User: The target is a DUF732 domain-containing protein from Mycolicibacterium mengxianglii.

Target sequence: MAALLIGGCGGDEQAAADETFISDLSSDDYWRNTDRANAIDAGHAFCDAVIDLNSQGKTGVDAVSRMLGRYGLKSGPVLLKAAKTNYCPDVDLG

Starting nanobody, numbered sequentially: QVQLVESGGGLVQPGRSLRLSCAASGYTRIIKIMAWYRQAPGKQRELVASIVGDSNTNYADSVKGRFTISRDNGKNTVYLQMNSLKPEDTAVYYCNVGFTDYWGQGTQVTVSS

In silico complex, binder last:
């Protein structure tokens, strides 16, 4: 039941989420200068890492640490907030 | 019901130190992602320091070597030790949990000769 609803509207809902995600990133110079597809991939990669940790009964602390190390203190939190809001609002970051 | 209460700010001379504290209440567990931001008049709020987990710390370049973020084990309390303060450190300082958009009142730090 739920899977069919996701499949039936996935394209339109994904495009809207991507548009909002990119808009949320636009406040940051690094992300403004990043290719759109690569930025979207970074957001999903962060969410996928947290979801995987949560599925193991862990918080997302390790994923947050890696993301800050990769993107820095200024740009990392921008990605984190945009990705959580638009792609994985229910995850537990810790 | 969550609350963030910053304290420890004040007026100090350049070169002096201050220690800021933040008590985060209303959480049902120990939060592992905490940070300090600051906002000077007419400027955007900027991240100053973060602590993730027990000891993974990061600092803005403008404060490295002068500021130290730390936390109490087992509590939702975060500190910012600010040494060698400069006039450009003048701002309202805010703590933050989880890099959210929720903010307390902040604590004013003024560095003036």
């Amino acid at each position: 039941m739920a899977a069919l609803l996701i499949g039936g509207c996935g394209g339109d809902e994904q495009a809207a989420a991507d548009e909002t995600f990119i808009s949320d990133l636009s406040s940051d110079d690094y992300w403004r200068n990043t290719d759109r597809a690569n930025a979207i991939d970074a957001g999903h990669a962060f969410c996928d890492a947290v979801i995987d940790l949560n599925s193991q009964g862990k918080t997302g602390v390790d994923a947050v640490s890696r993301m800050l190390g990769r993107y820095g203190l200024k740009s990392g939190p921008v990605l984190l907030k945009a990705a959580k809001t638009n792609y994985c609002p229910d995850v537990d970051l810790g | 019901q969550v609350q963030l209460v910053e304290s420890g700010g004040g007026l100090v001379q350049p070169g002096r130190s201050l220690r800021l504290s933040c008590a985060a209440s209303g959480y049902t567990r120990i939060i592992k992602i905490m940070a300090w931001y600051r906002q000077a008049p007419g400027k955007q709020r900027e991240l100053v320091a973060s602590i993730v987990g027990d000891s993974n710390t990061n600092y803005a370049d403008s404060v490295k070597g002068r500021f130290t973020i730390s936390r109490d084990n087992g509590k939702n309390t975060v500190y910012l030790q600010m040494n060698s303060l400069k006039p450009e450190d003048t701002a309202v300082y805010y703590c933050n949990v989880g890099f959210t958009d929720y903010w307390g009142q902040g604590t004013q730090v003024t560095v003036s000769s």

Model: All structures and binding changes here are computed predictions, not experimental measurements.

User: The first step combines S50K, G53V and F99Q. In the binder's CDR2, S50 grazes target L68 and L73, and G53 grazes V61. In CDR3, F99 packs against target L68, P77 and L80. Good idea or bad idea for binding?

Model: Bad idea; predicted binding drops sharply, and no reliable pose emerges. Glutamine puts a polar amide on a hydrophobic patch, while lysine and valine add bulk close to the target. Any of them could be responsible.

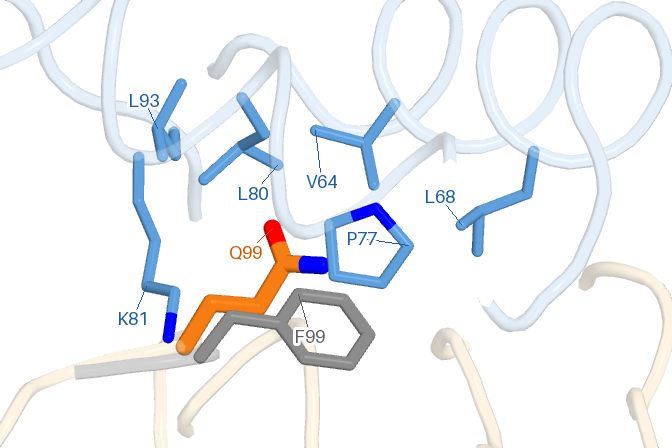
F99Q, laid onto the earlier design's pose, near target L68, P77 and L80, with the old side chain gray, the new one orange and target residues blue. Each close-up shows one of several predicted models, with close polar atoms joined by dashes; some don't hold up in repeat predictions, and the text doesn't count them.

User: Back on the starting design, take I31G, N58R and D101N. Binder I31 brushes target G94, N58 rests on L73, and D101 forms a salt bridge with K81. Does this variant enhance binding?

Model: No, it reduces predicted binding, and its placement is uncertain. Asparagine lacks the charge for the salt bridge, and arginine may be poorly suited to a leucine neighbor.

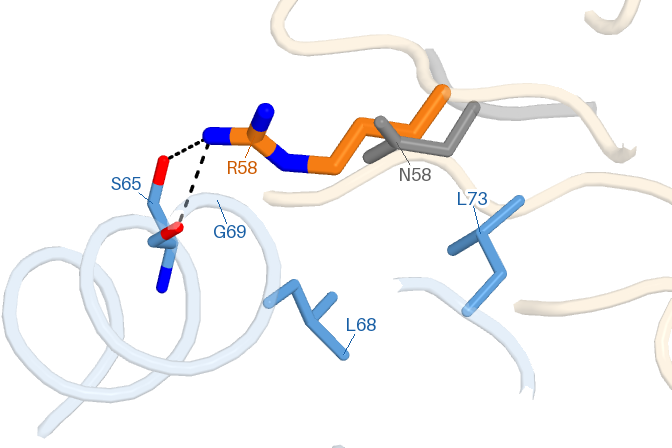
N58R near target S65, L68, G69 and L73.

User: Is binding worse or better with I33S, N56T and G98V? Binder I33, in CDR1, sits against target V64, L93 and G94. N56 hydrogen-bonds to target S65, and G98 only skims L80.

Model: Much worse, the prediction says, with no dependable pose. Serine is small and polar, so a plausible cost is losing the hydrophobic bridge that isoleucine makes between a target helix and loop.

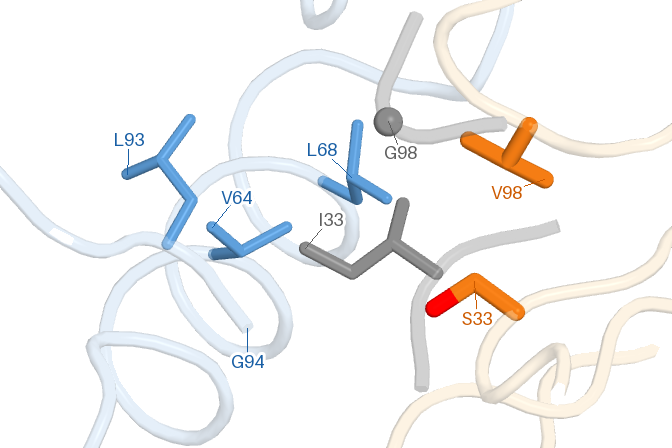
I33S and G98V near target V64, L68, L93 and G94.

User: Binder R29 forms a salt bridge with target D92, D101 forms one with K81, and F99 covers the patch around L80. Do R29K, F99W and D101S make a weaker binder?

Model: Yes, far weaker in the prediction, and the complex can't be modelled with confidence. Lysine keeps the charge but changes its reach, serine gives up a charge, and tryptophan may be too large for phenylalanine's site.

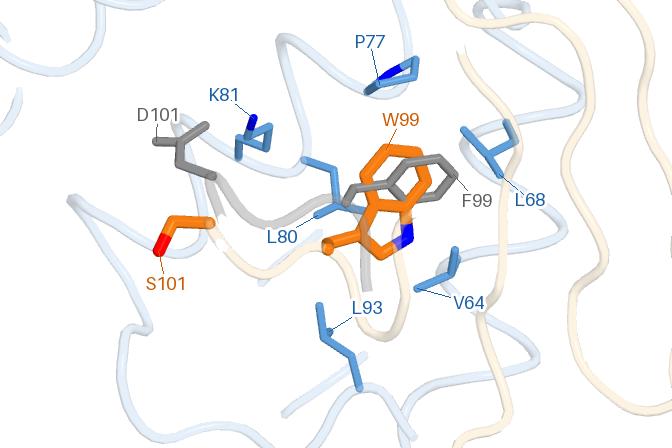
F99W and D101S near target L68, P77, L80 and K81.

User: Next come I33L, S50W and D101Y, replacing the binder's contact with target V64, L93 and G94, its light touch on L68 and L73, and its bridge to K81. How does that stack up against the best design so far?

Model: Far behind it on predicted binding, without a trustworthy pose. Tryptophan may not fit in a serine's space, tyrosine cannot keep the salt bridge, and even leucine changes the branching at 33.

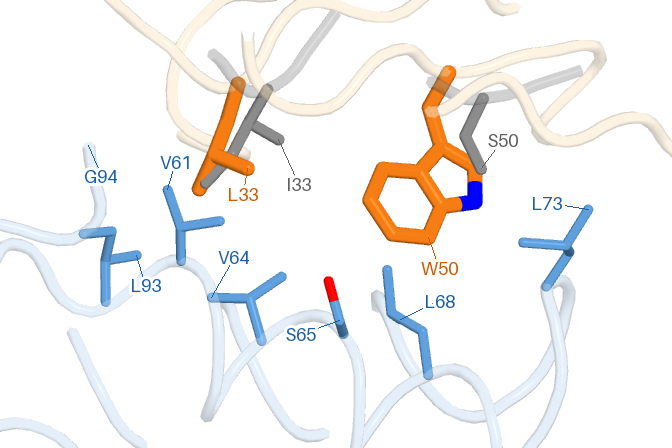
I33L and S50W near target V64, L68, L73 and L93.

User: I only have budget for variants that improve binding. Does N56S with F99W and D101Y qualify? The old residues meet target S65, the patch around L80, and K81, respectively.

Model: It doesn't; predicted binding falls steeply and the pose is unresolved. Serine may be too short to reach target S65. F99W appears in a large loss again, but both times alongside a change at 101, so neither is isolated.

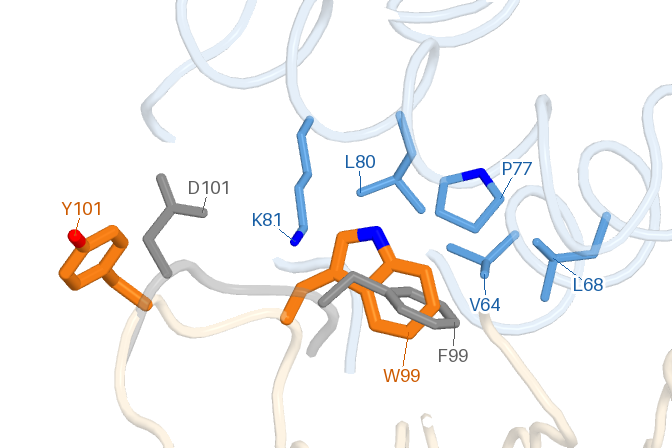
F99W and D101Y near target P77, L80 and K81.

User: What about I33A, N58H and D101E? Binder I33 lies on target V64, L93 and G94, N58 on L73, and D101 pairs with K81. Good idea or bad?

Model: Bad idea; computed affinity drops a long way, and no convincing pose appears. Glutamate preserves the negative charge, yet that doesn't save this combination. Alanine probably leaves a gap where isoleucine packed.

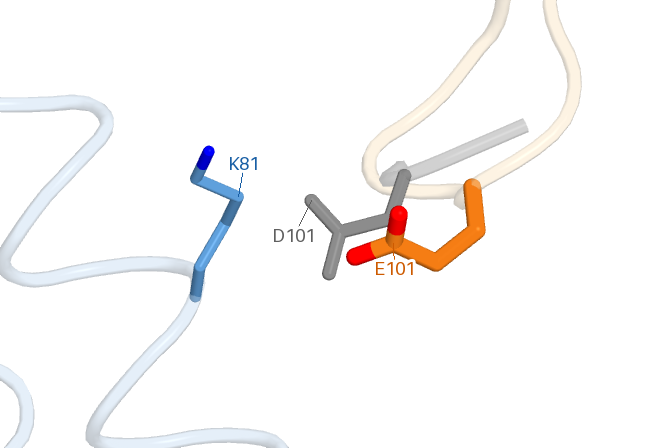
D101E, laid onto the earlier design's pose, near target K81.

User: Now N58F, G98L and T100Y. Binder N58 rests on target L73, G98 skims L80, and T100 has no lasting contact. Does this enhance binding?

Model: Yes, it enhances predicted binding and becomes the best design so far. F58 spreads across target S65, L68, G69 and L73, while L98 grazes V64 and L68 and Y100 makes no consistent contact. Binder framework residue L47 gains target P77, F99 trades L68 for L93, and I33 loses V64.

A nonpolar ring plausibly suits this stretch of helix, where target G69 has no side chain in the way. Still, the gain belongs to the three substitutions together, and all carry forward.

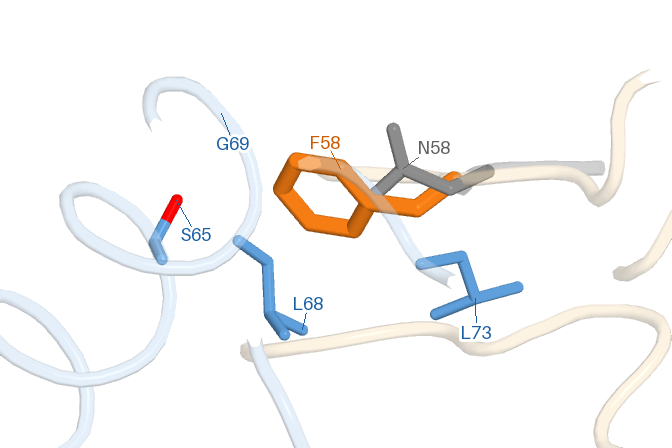
N58F against target S65, L68, G69 and L73.

User: On that new base, is binding worse or better with I31V, I33M and F99L? Binder I31 brushes target G94, I33 packs against L93 and G94, and F99 against P77, L80 and L93.

Model: Worse, by prediction. V31 has no regular contact, M33 reaches target V64 and L93, and L99 meets P77, L80 and K81 but not L93. A backbone hydrogen bond between binder K32 and target G94 also disappears. All three remain hydrophobic, which suggests that shape matters for holding the target's terminal loop.

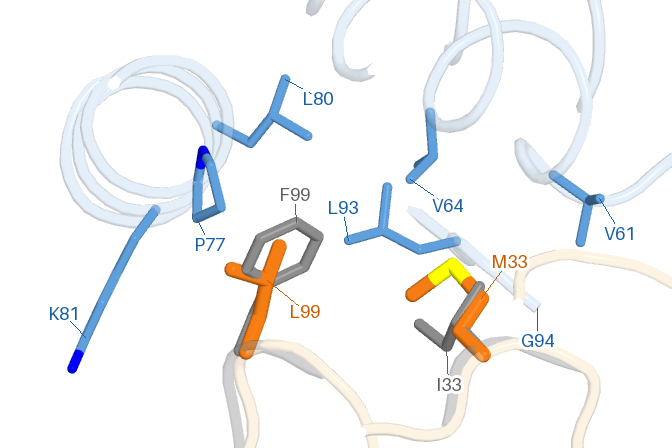
F99L and I33M near target V64, P77, L80, K81 and L93.

User: Do R29T, I31L and F58H weaken the binder? R29 pairs with target D92, I31 lightly touches G94, and F58 covers S65, L68, G69 and L73.

Model: Yes, it is predicted to be much weaker, with no reliable placement. Threonine cannot form the salt bridge, and histidine's smaller, more polar ring is probably a poor stand-in for phenylalanine.

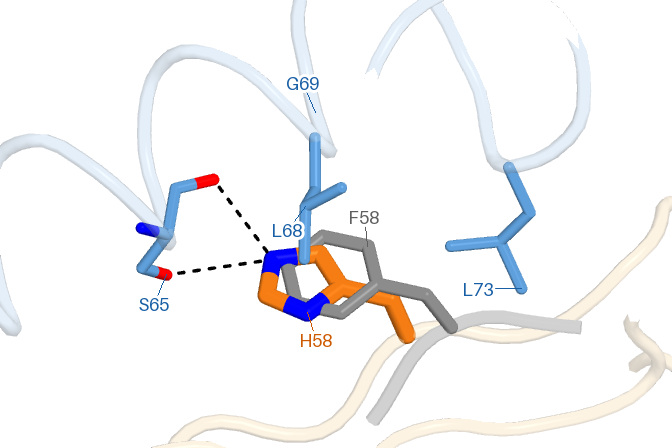
F58H near target S65, L68, G69 and L73.

User: How does K32R with V52I and N56L compare with the best design so far? Binder K32 bonds backbone to backbone with target G94, V52 nestles against V61, V64 and S65, and N56 hydrogen-bonds to S65.

Model: It falls far behind in the prediction, and the pose is uncertain. Leucine's side chain cannot hydrogen-bond, and the larger residues at 32 and 52 may crowd the target.

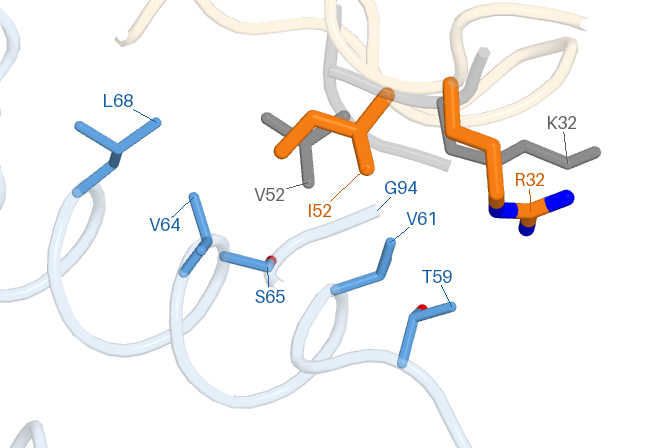
V52I and K32R near target V61, V64, S65 and G94.

User: Would I30T, K32G and N56D earn a place in my budget? Binder I30 makes no stable contact, K32 has that backbone bond to target G94, and N56 bonds to S65.

Model: They would; predicted binding goes up, and all three join the best design so far. T30 stays off the interface, G32 only skims target V61 and G94, and D56 keeps the hydrogen bond to S65. Binder I33 regains target V64 and loses G94.

Aspartate may accept the serine's hydrogen bond more strongly, and glycine may let CDR1 settle differently, but the contacts don't clearly explain the gain.

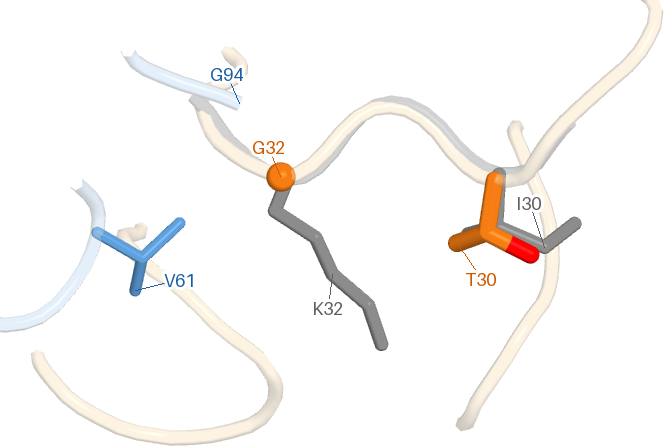
K32G and I30T with target V61 and G94.

User: Building on that, consider S50D, G53M and Y59D. These CDR2 residues touch the target only lightly: S50 at L68 and L73, G53 at V61, and Y59 at L73. Good idea or bad?

Model: Bad idea; modelled binding plunges and no credible pose remains. Two negative charges would sit near target leucines, and methionine may need room that glycine didn't. Light contact needn't mean free space.

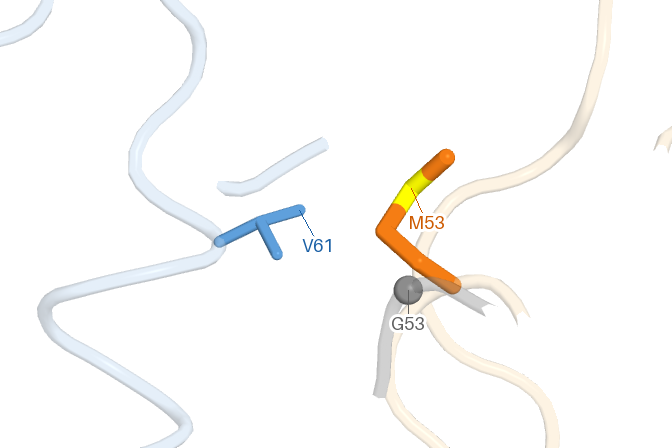
G53M, laid onto the earlier design's pose, near target V61.

User: Does G32I with S50A and F58Y enhance binding? Binder G32 skims target V61 and G94, S50 grazes L68 and L73, and F58 lies on S65, L68 and G69.

Model: No, it greatly reduces predicted binding. I32 packs against target V61 and G94, A50 just brushes L73, and Y58 hydrogen-bonds to the backbone of S65 while resting on L68 and L73. Y58 no longer covers G69, and binder V52 loses target S65. The hydroxyl may displace the ring, though the new contacts look reasonable and don't account for so large a loss.

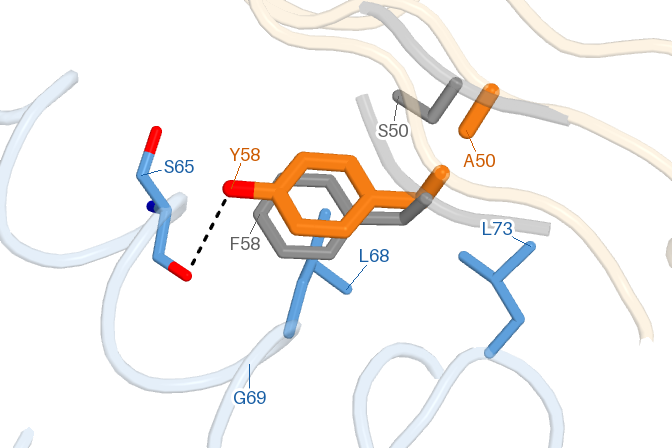
F58Y and S50A near target S65, L68, G69 and L73.

User: Is binding worse or better with T30I, I31P and D56N? Binder T30 and I31 have no persistent contacts, and D56 hydrogen-bonds to target S65.

Model: Much worse, as computed. I30 stays clear of the target, P31 brushes G94, and N56 both bonds to and packs against S65. Binder D101 recovers its salt bridge to target K81, but R29 loses its own to D92. Proline may bend CDR1 and pull R29 away, although reversing two earlier substitutions could also contribute.

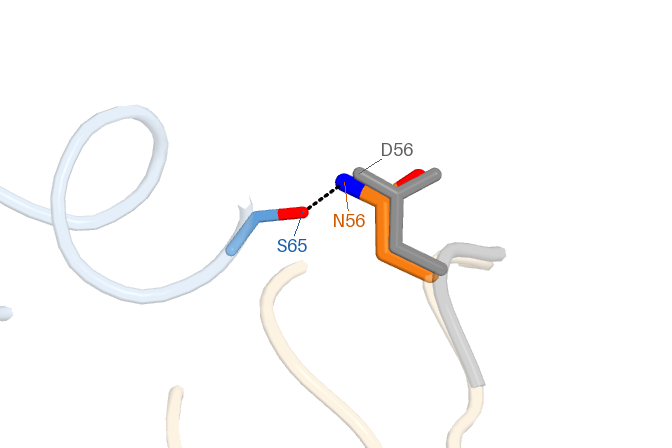
D56N beside target S65.

User: Do R29K, G53M and F58Y make a weaker binder? R29 pairs with target D92 and leans on G94, G53 grazes V61, and F58 covers S65, L68 and G69.

Model: Yes, a far weaker one is expected, and its pose is unreliable. Each substitution has already appeared in a large loss, but never alone. Lysine may not reproduce the grip of arginine's flat, charged tip, and the other two add bulk against the helix.

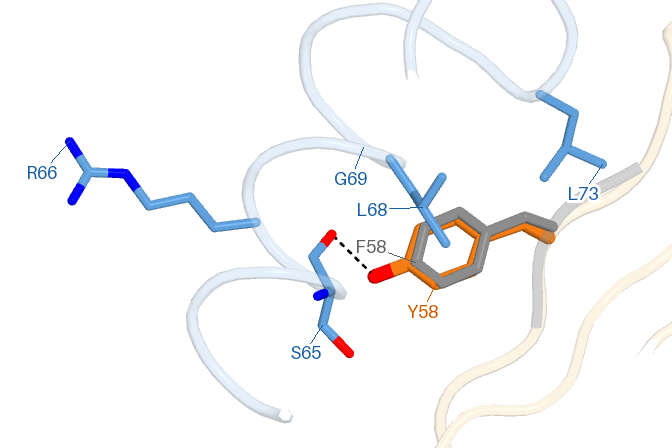
F58Y near target S65, L68, G69 and L73.

User: How do R29Q, Y59T and F99L stack up against the best design so far? Binder R29 holds target D92 and G94, Y59 brushes L73, and F99 packs against P77, L80, K81 and L93.

Model: Far behind it in predicted binding. Q29 loses steady contact with the target, T59 still brushes L73, and L99 keeps the neighbors F99 had. Binder F58 even picks up target L73. The missing salt bridge is the likeliest cause, though leucine may also fill the site less fully.

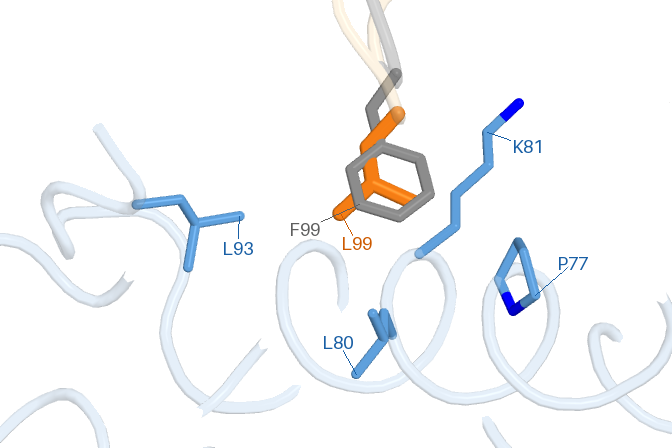
F99L near target P77, L80, K81 and L93.

User: Which design is best overall, and what does this target want?

Model: The best carries I30T, K32G, N56D, N58F, G98L and T100Y. It is predicted to bind far better than the start, with moderate confidence in the interface.

Final sequence: QVQLVESGGGLVQPGRSLRLSCAASGYTRTIGIMAWYRQAPGKQRELVASIVGDSDTFYADSVKGRFTISRDNGKNTVYLQMNSLKPEDTAVYYCNVLFYDYWGQGTQVTVSS

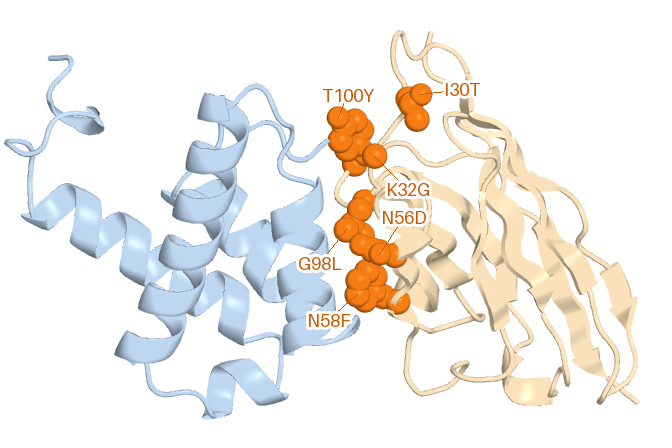
The final complex, with the target pale blue, the binder pale orange and side chains that differ from the start as orange spheres.

The predictions favor a largely hydrophobic binder surface: I33 on target V64 and L93, L47 on L73 and P77, V52 on V61, V64 and S65, F58 on S65, L68 and G69, and F99 on P77, L80, K81 and L93. They also favor arginine at binder 29 to pair with target D92, and aspartate at 56 to hydrogen-bond with S65. The salt bridge from binder D101 to target K81 is absent from the best design, so it appears dispensable.

They argue against bulk or charge at binder 50, larger residues at 53, and polar groups on or in place of the ring at 58. Every variant replacing R29, I33 or F99 is predicted to bind worse, even with similar side chains. Since substitutions always come in groups, these preferences are inferences, but they point to close-fitting nonpolar residues supported by well-placed polar contacts.